Client: The target is a DUF5133 domain-containing protein from Streptomyces: MLSPHWYVVHELLSLLRSRERRAARSPLDSGARQARDDAAYTLCVLMGERSVAAAVEAAERHLARCRRAAPPGVATAPHRTR

The starting nanobody, numbered sequentially along its chain, is: EVQLLESGGGEVQPGGSLRLSCAASGFTLSDYAVSWYRQAPGKQREWVSIILRDGGTYYAESVKGRFTISRDNAKNTLYLQMSSLRAEDTAVYYCARLDYGRRVSSIEDLFGYWGQGTLVTVKP

Predicted complex (target, then binder):
């Protein structure tokens, strides 16, 4: 079974929002609406929710919890070498 | 046509190192999040590592500090550098492209494209 991929949740939510903007700009473009709906459906599957609104809320709450737990990449200095 | 082809597997002693490759064709590797998974005999597939479109990398706790995921965009190839290998790392390793922008009906289909796998055996 897949382990939690909170960064996948972030990228999928970002993609959904981008596709929502494109669909709004081109309301007669059924392809843009289909692309939005496909991302929304997959977010519902990932979050275990039946509606887009519930899936978005669950994703946002999950990401908000991760930010409060001090994001891991913020502590690295720009001069850190690998 | 989207294809992923793993290579670089083989037998290695405990503590040894291997580098796996995943050659991608039919798409630009850096436009997608791409993961390594592994499946030991008789067990469920488990996630190993992911590299995101922006280059961010993440690892399962069991491999953190030992494995490094990377990509070479000029060769359109994903890599997994494995070191300090242990017997429990024995598995078939797969690369998979996350296809989160398309509709899937189950969480198992979240990754739409998989390679055929490459076997890594860590001798006891």
């Amino acid at each position: 079974m897949l382990s939690p991929h909170w960064y996948v949740v972030h990228e999928l939510l970002s993609l959904l929002r981008s596709r929502e903007r494109r669909a709004a700009r081109s309301p007669l473009d059924s392809g843009a609406r289909q692309a939005r709906d496909d991302a929304a459906y997959t977010l519902c599957v990932l979050m275990g929710e039946r509606s887009v609104a519930a899936a978005v809320e669950a994703a946002e709450r999950h990401l908000a919890r991760c930010r409060r737990a001090a994001p891991p990449g913020v502590a690295t200095a720009p001069h850190r070498t690998r | 046509e989207v294809q992923l082809l793993e290579s670089g597997g083989g037998e290695v002693q405990p503590g040894g190192s291997l580098r796996l490759s995943c050659a991608a064709s039919g798409f630009t590797l850096s436009d997608y999040a791409v993961s390594w998974y592994r499946q030991a005999p008789g067990k469920q597939r488990e996630w190993v590592s992911i590299i995101l479109r922006d280059g961010g990398t993440y690892y399962a706790e069991s491999v953190k500090g030992r494995f490094t995921i990377s990509r070479d965009n000029a060769k359109n190839t994903l890599y997994l550098q494995m070191s300090s290998l242990r017997a429990e790392d024995t598995a078939v390793y797969y690369c998979a492209r996350l296809d989160y922008g398309r509709r899937v009906s189950s969480i198992e289909d979240l990754f739409g494209y998989w390679g055929q796998g490459t076997l890594v055996t860590v001798k006891p």

Consultant: All structures and binding effects discussed here are computed predictions rather than measurements.

Client: What does serine in place of Asp31 do in the binder's CDR1?

Consultant: Predicted binding is essentially unchanged. The mutation removes a negative charge, but the nanobody has no reliable placement on the target with or without it, so there are no contacts to compare. The starting design remains the template.

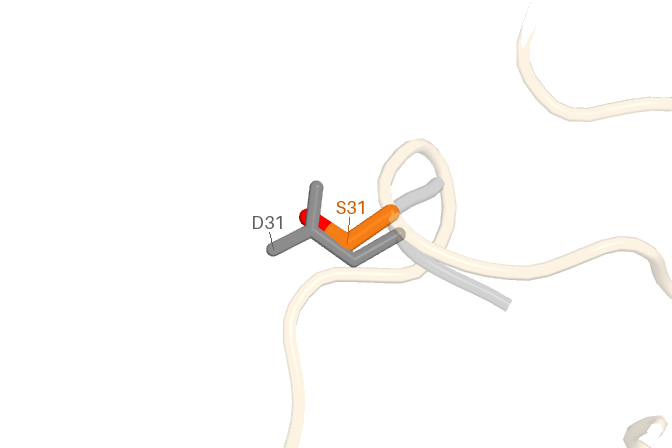
Serine in place of binder Asp31, with the old side chain gray and the new one orange; target residues, blue in close-ups, are too distant to appear here. Each close-up shows one of several predicted models, with close polar atoms joined by dashes; the discussion ignores those that don't recur across predictions.

Client: How about tyrosine in place of Arg53 and valine in place of Tyr58 in CDR2, with serine in place of Val104 and arginine in place of Ile107 in CDR3?

Consultant: That variant is a predicted loss, and the template stays. Neither design docks convincingly, so contacts cannot explain the result, and no single mutation can be blamed.

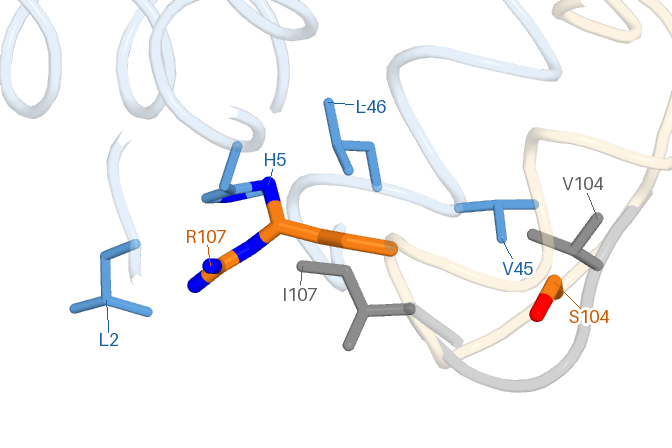
Arginine in place of binder Ile107 and serine in place of Val104 near target Leu2, His5, Val45 and Leu46, with the old binder laid onto the new pose.

Client: And arginine in place of Leu52, in CDR2?

Consultant: Predicted affinity stays about level. Trading a hydrophobic side chain for a long, positive one leaves the binding position just as uncertain, and the template keeps Leu52.

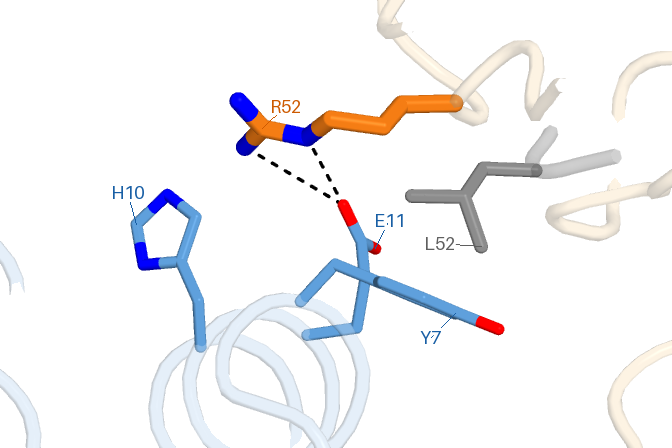
Arginine in place of binder Leu52, beside target Tyr7, His10 and Glu11.

Client: What about isoleucine in place of Leu52?

Consultant: There is no appreciable change in predicted binding. Isoleucine keeps the hydrophobic character and moves the branch nearer the backbone, but no dependable pose emerges. The mutation is not kept.

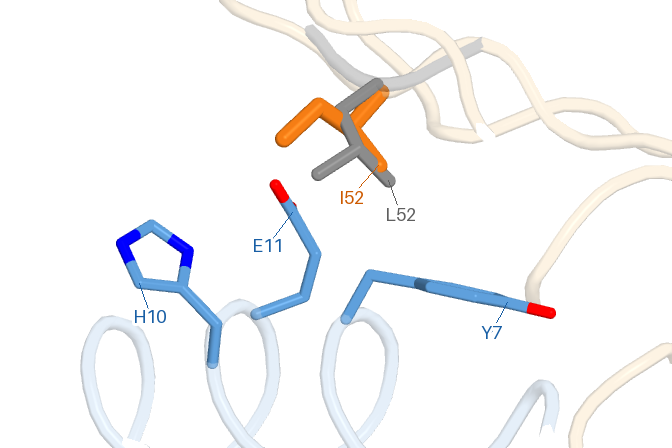
Isoleucine in place of binder Leu52 near target Tyr7, His10 and Glu11, with the old binder superimposed on the new pose.

Client: What happens with valine in place of Tyr100 and proline in place of Arg102, both in CDR3?

Consultant: Predicted binding is stronger, and the nanobody now has a credible pose. Its Val100 rests against target Leu15, Asp38 and Ala39, while its Pro102 only grazes target Asp38 and Tyr41. A compact hydrophobic group may fit this helical surface better than a bulky ring, and proline may steady the loop, though their effects cannot be separated. This variant becomes the template.

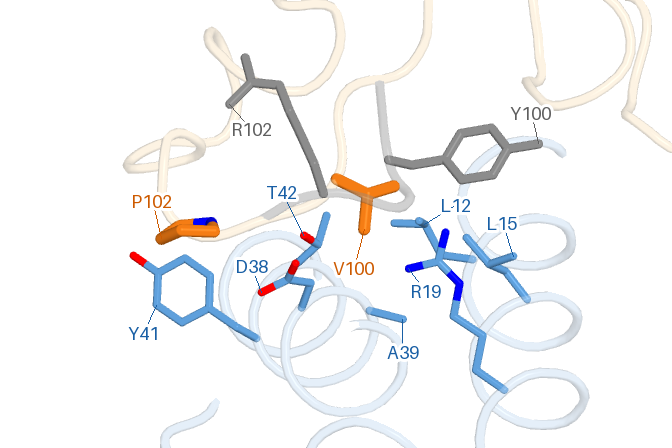
Valine in place of binder Tyr100 and proline in place of Arg102, with target residues including Leu15, Asp38, Ala39 and Tyr41.

Client: Suppose it takes asparagine in place of Leu52, serine in place of Tyr58, glycine in place of Leu98 and asparagine in place of Val100?

Consultant: The predicted loss is large. In the template, binder Leu52 lies against target Glu11, binder Tyr58 against target Trp6 and Tyr7, and binder Leu98 against target Leu12, while Val100 occupies the patch just described. The variant has no trustworthy pose. Making all these side chains smaller or more polar probably strips away too much packing surface. None of the mutations carries forward.

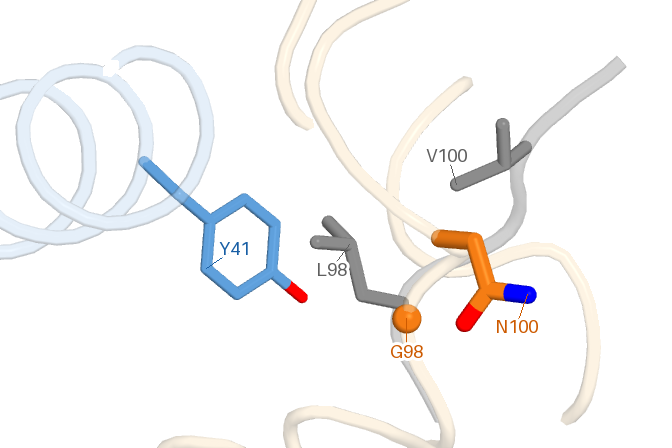
Asparagine in place of binder Val100 and glycine in place of Leu98, with target Tyr41 and the old binder laid onto the new pose.

Client: How does proline in place of Ile107 fare?

Consultant: It gives a predicted gain and joins the template. Binder Ile107 touches target Pro4, whereas the proline sits against target Leu46 in a shifted pose. Its nonpolar ring suits a leucine neighbor and may constrain CDR3. However, binder Leu110 loses its packing with target Leu46, as does binder Phe111 with target Val8, so the contacts explain the gain only partly.

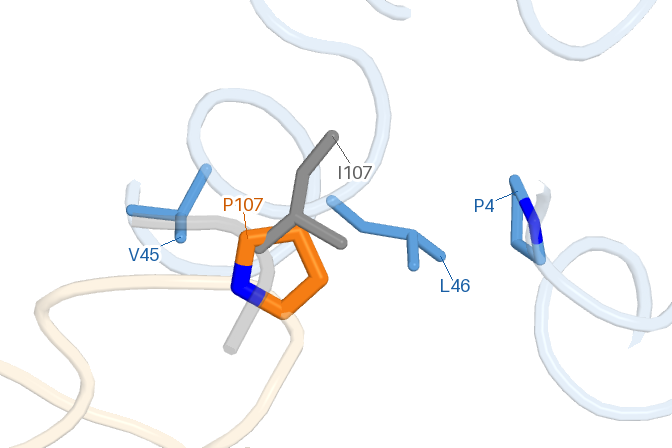
Proline in place of binder Ile107, near target Pro4, Val45 and Leu46.

Client: What about asparagine in place of Gly101, in the same loop?

Consultant: Predicted affinity is much lower. The glycine's backbone forms a hydrogen bond with target Thr42, and with asparagine the nanobody no longer settles into a clear position. Having no side chain may let glycine approach the helix closely, or adopt a bend that other residues resist. The template keeps Gly101.

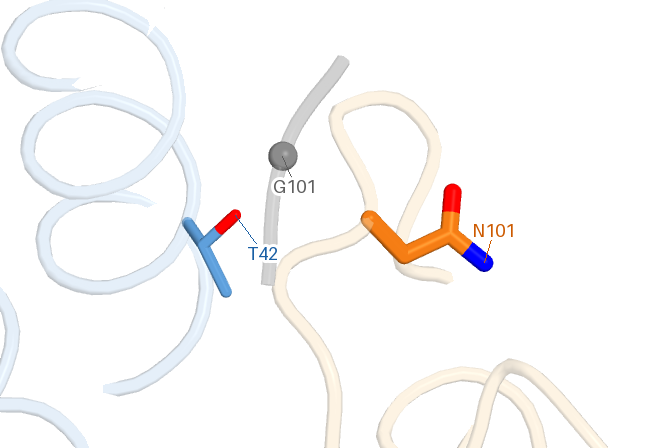
Asparagine in place of binder Gly101 near target Thr42, with the old binder overlaid on the new pose.

Client: And glutamine in place of Asp99, also in CDR3?

Consultant: Predicted affinity is higher, making this the new template. Either residue only brushes target Thr42, so direct contact does not explain it. The pose shifts: binder Leu110 regains target Leu46 and binder Phe111 regains target Val8, while binder Leu98 leaves target Leu12. Removing the charge or lengthening the side chain may change how the loop sits.

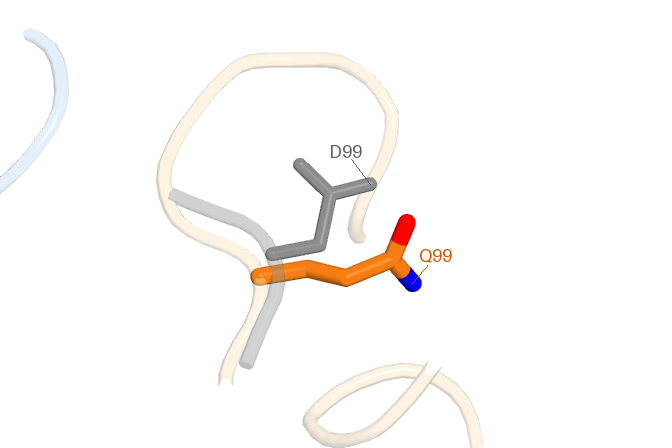
Glutamine in place of binder Asp99, with no target residue near enough to draw.

Client: What comes of serine in place of Ala33, in CDR1, with alanine in place of Gly101?

Consultant: Predicted binding is far weaker, so the template stands. Beforehand, binder Ala33 nestles against target Glu11 and binder Gly101 bonds to target Thr42; afterward, the placement is unreliable. This fits the idea that position 101 tolerates no side chain, although the serine could also contribute.

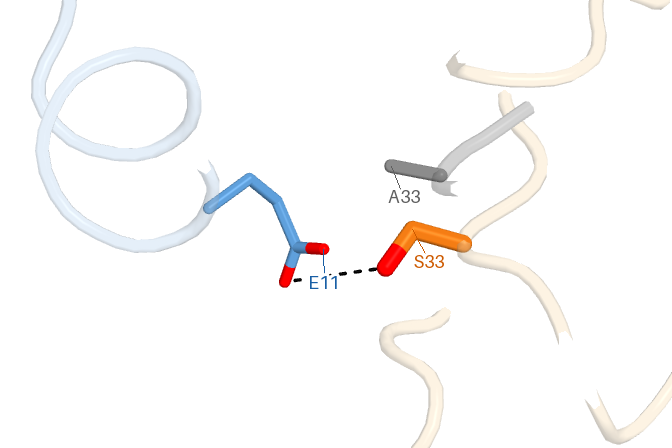
Serine in place of binder Ala33, beside target Glu11.

Client: What does isoleucine in place of Leu29 do?

Consultant: It leaves predicted binding about the same. Neither side chain makes lasting contact with the target from this CDR1 position, and the two are chemically alike. The template is unchanged.

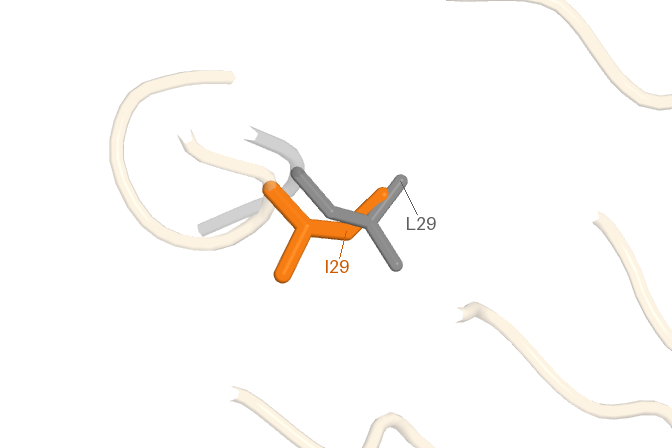
Isoleucine in place of binder Leu29, with no target residue close enough to show.

Client: How about glutamate in place of both Tyr32 and Leu52, isoleucine in place of Val100 and glycine in place of Ser106?

Consultant: Together they bring a large predicted loss and are dropped. In the template, binder Tyr32 skims target Glu11 and binder Leu52 presses against it. Binder Val100 meets target Asp38 and Ala39, and binder Ser106 lightly touches target Val45. The variant lacks a well-defined pose. Repulsion between the new glutamates and target Glu11 is plausible, but extra bulk at 100 or a looser loop at 106 could also matter.

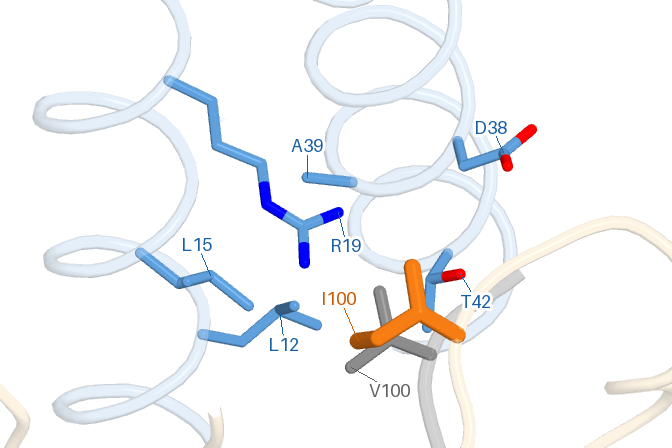
Isoleucine in place of binder Val100, among target Leu12, Leu15, Arg19, Asp38, Ala39 and Thr42.

Client: And valine in place of Ala33, phenylalanine in place of Gly101 and histidine in place of Leu110?

Consultant: Predicted affinity is sharply lower, and the template stays. Its Ala33 contacts target Glu11, its Gly101 bonds to target Thr42 and its Leu110 leans on target Leu46, whereas the variant cannot be placed with confidence. Losing the glycine is again a likely cause, though valine may crowd its site and histidine makes a hydrophobic contact more polar.

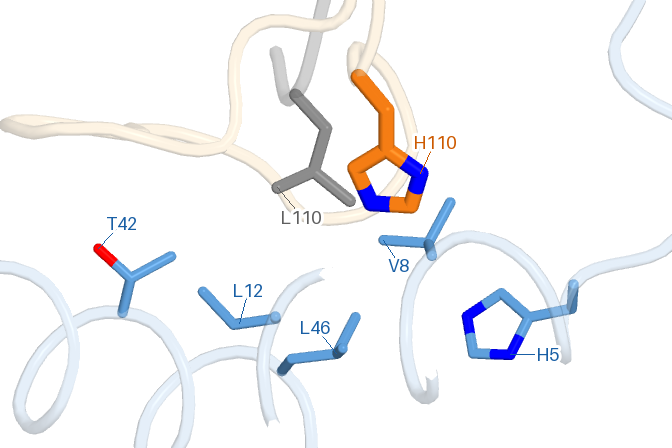
Histidine in place of binder Leu110, with target His5, Val8, Leu12, Thr42 and Leu46.

Client: What if isoleucine in place of Leu29 and serine in place of Asp31 come with arginine in place of Ser105 and asparagine in place of Asp109?

Consultant: The result is a predicted gain, and all four enter the template. Binder positions 29, 31 and 109 have no persistent target contact before or after, and either residue at 105 only grazes target Tyr41 and Val45. Elsewhere, binder Leu98 returns to target Leu12. The contacts offer little explanation. A more positive binder might suit a site containing Glu11 and Asp38, but no one mutation can take the credit.

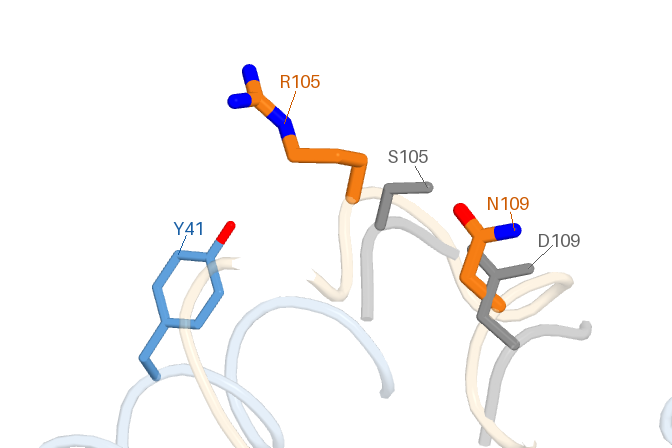
Arginine in place of binder Ser105 and asparagine in place of Asp109, with target Tyr41.

Client: What about aspartate in place of Ser30, asparagine in place of Arg53 and arginine in place of Pro107?

Consultant: This variant has stronger predicted binding and becomes the template. Binder Arg107 keeps the proline's contact with target Leu46, extends along target His5 and Trp6, and donates a hydrogen bond to the Leu46 backbone. Binder Asn53 retains the packing and backbone hydrogen bond with target Glu11, but gives up the old arginine's contact with target Leu15 and hydrogen bond to target Ser14. Binder position 30 makes no steady contact either way.

Nearby, binder Leu52 trades target Glu11 for Val8, binder Leu98 picks up target Glu11, and binder Leu110 picks up target His5. Packing is lost between binder Ala33 and target Glu11, and between binder Tyr58 and target Trp6. Arg107 looks the likeliest contributor, although its presence in the earlier variant with a predicted loss suggests that context matters.

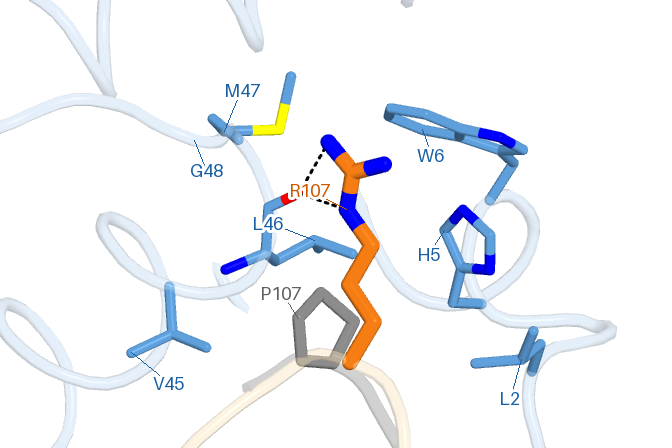
Arginine in place of binder Pro107, with target residues including His5, Trp6 and Leu46.

Client: How does valine in place of Arg107 compare?

Consultant: Predicted binding is weaker, so Arg107 stays. Valine still touches target Leu46 but loses the hydrogen bond and the reach to target His5 and Trp6. The pose shifts, undoing the contacts just gained by binder Leu52, Leu98 and Leu110. Instead, binder Ala33, Leu52 and Tyr58 meet target Glu11, His10 and Trp6, respectively. This single mutation suggests that arginine's length and hydrogen-bonding tip supply something a short hydrophobic group cannot.

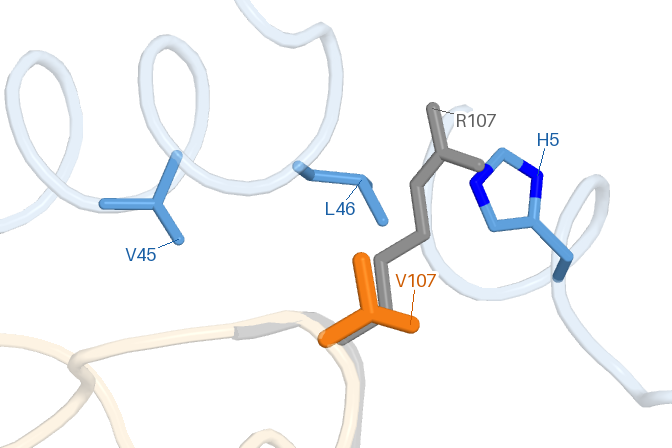
Valine in place of binder Arg107 near target His5, Val45 and Leu46, with the old binder laid onto the new pose.

Client: Which design is best overall?

Consultant: The current template, with far stronger predicted binding than the start and a confidently modelled interface. It carries Ile29, Asp30, Ser31, Asn53, Gln99, Val100, Pro102, Arg105, Arg107 and Asn109: EVQLLESGGGEVQPGGSLRLSCAASGFTIDSYAVSWYRQAPGKQREWVSIILNDGGTYYAESVKGRFTISRDNAKNTLYLQMSSLRAEDTAVYYCARLQVGPRVRSRENLFGYWGQGTLVTVKP

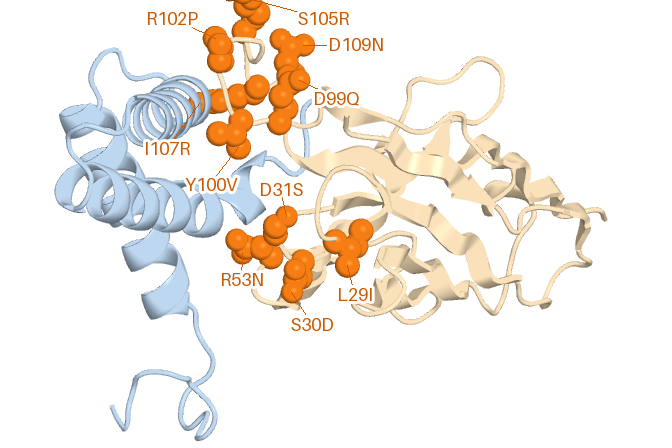
The final complex, with the target pale blue, the binder pale orange and side chains that differ from the start as orange spheres.

Client: So what does this target want from a binder?

Consultant: The predictions favor a CDR3 that fits closely against its helices. That means a compact hydrophobic residue at 100 for target Leu15, Asp38 and Ala39, glycine at 101 for the backbone bond to target Thr42, and, in this setting, arginine at 107 for target His5, Trp6 and Leu46. Nonpolar side chains support them: binder Leu98 on target Glu11 and Leu12, binder Leu110 on target His5, and binder Val104 on target Val45, with a bond from its own backbone to target Tyr41.

Outside CDR3, the modelled interface gathers the binder's aromatic and aliphatic Trp47, Ile50, Leu52 and Tyr58 around target Tyr7. The backbones of binder Ala33 and Asn53 form hydrogen bonds with target Glu11, and binder Tyr32 forms one with target Arg19.

The predictions argue most clearly against replacing Gly101, and also against a short side chain like valine at 107. More tentatively, since the evidence comes from combined mutations, they disfavor acidic residues facing target Glu11 and small or polar replacements for the binder's hydrophobic packing residues.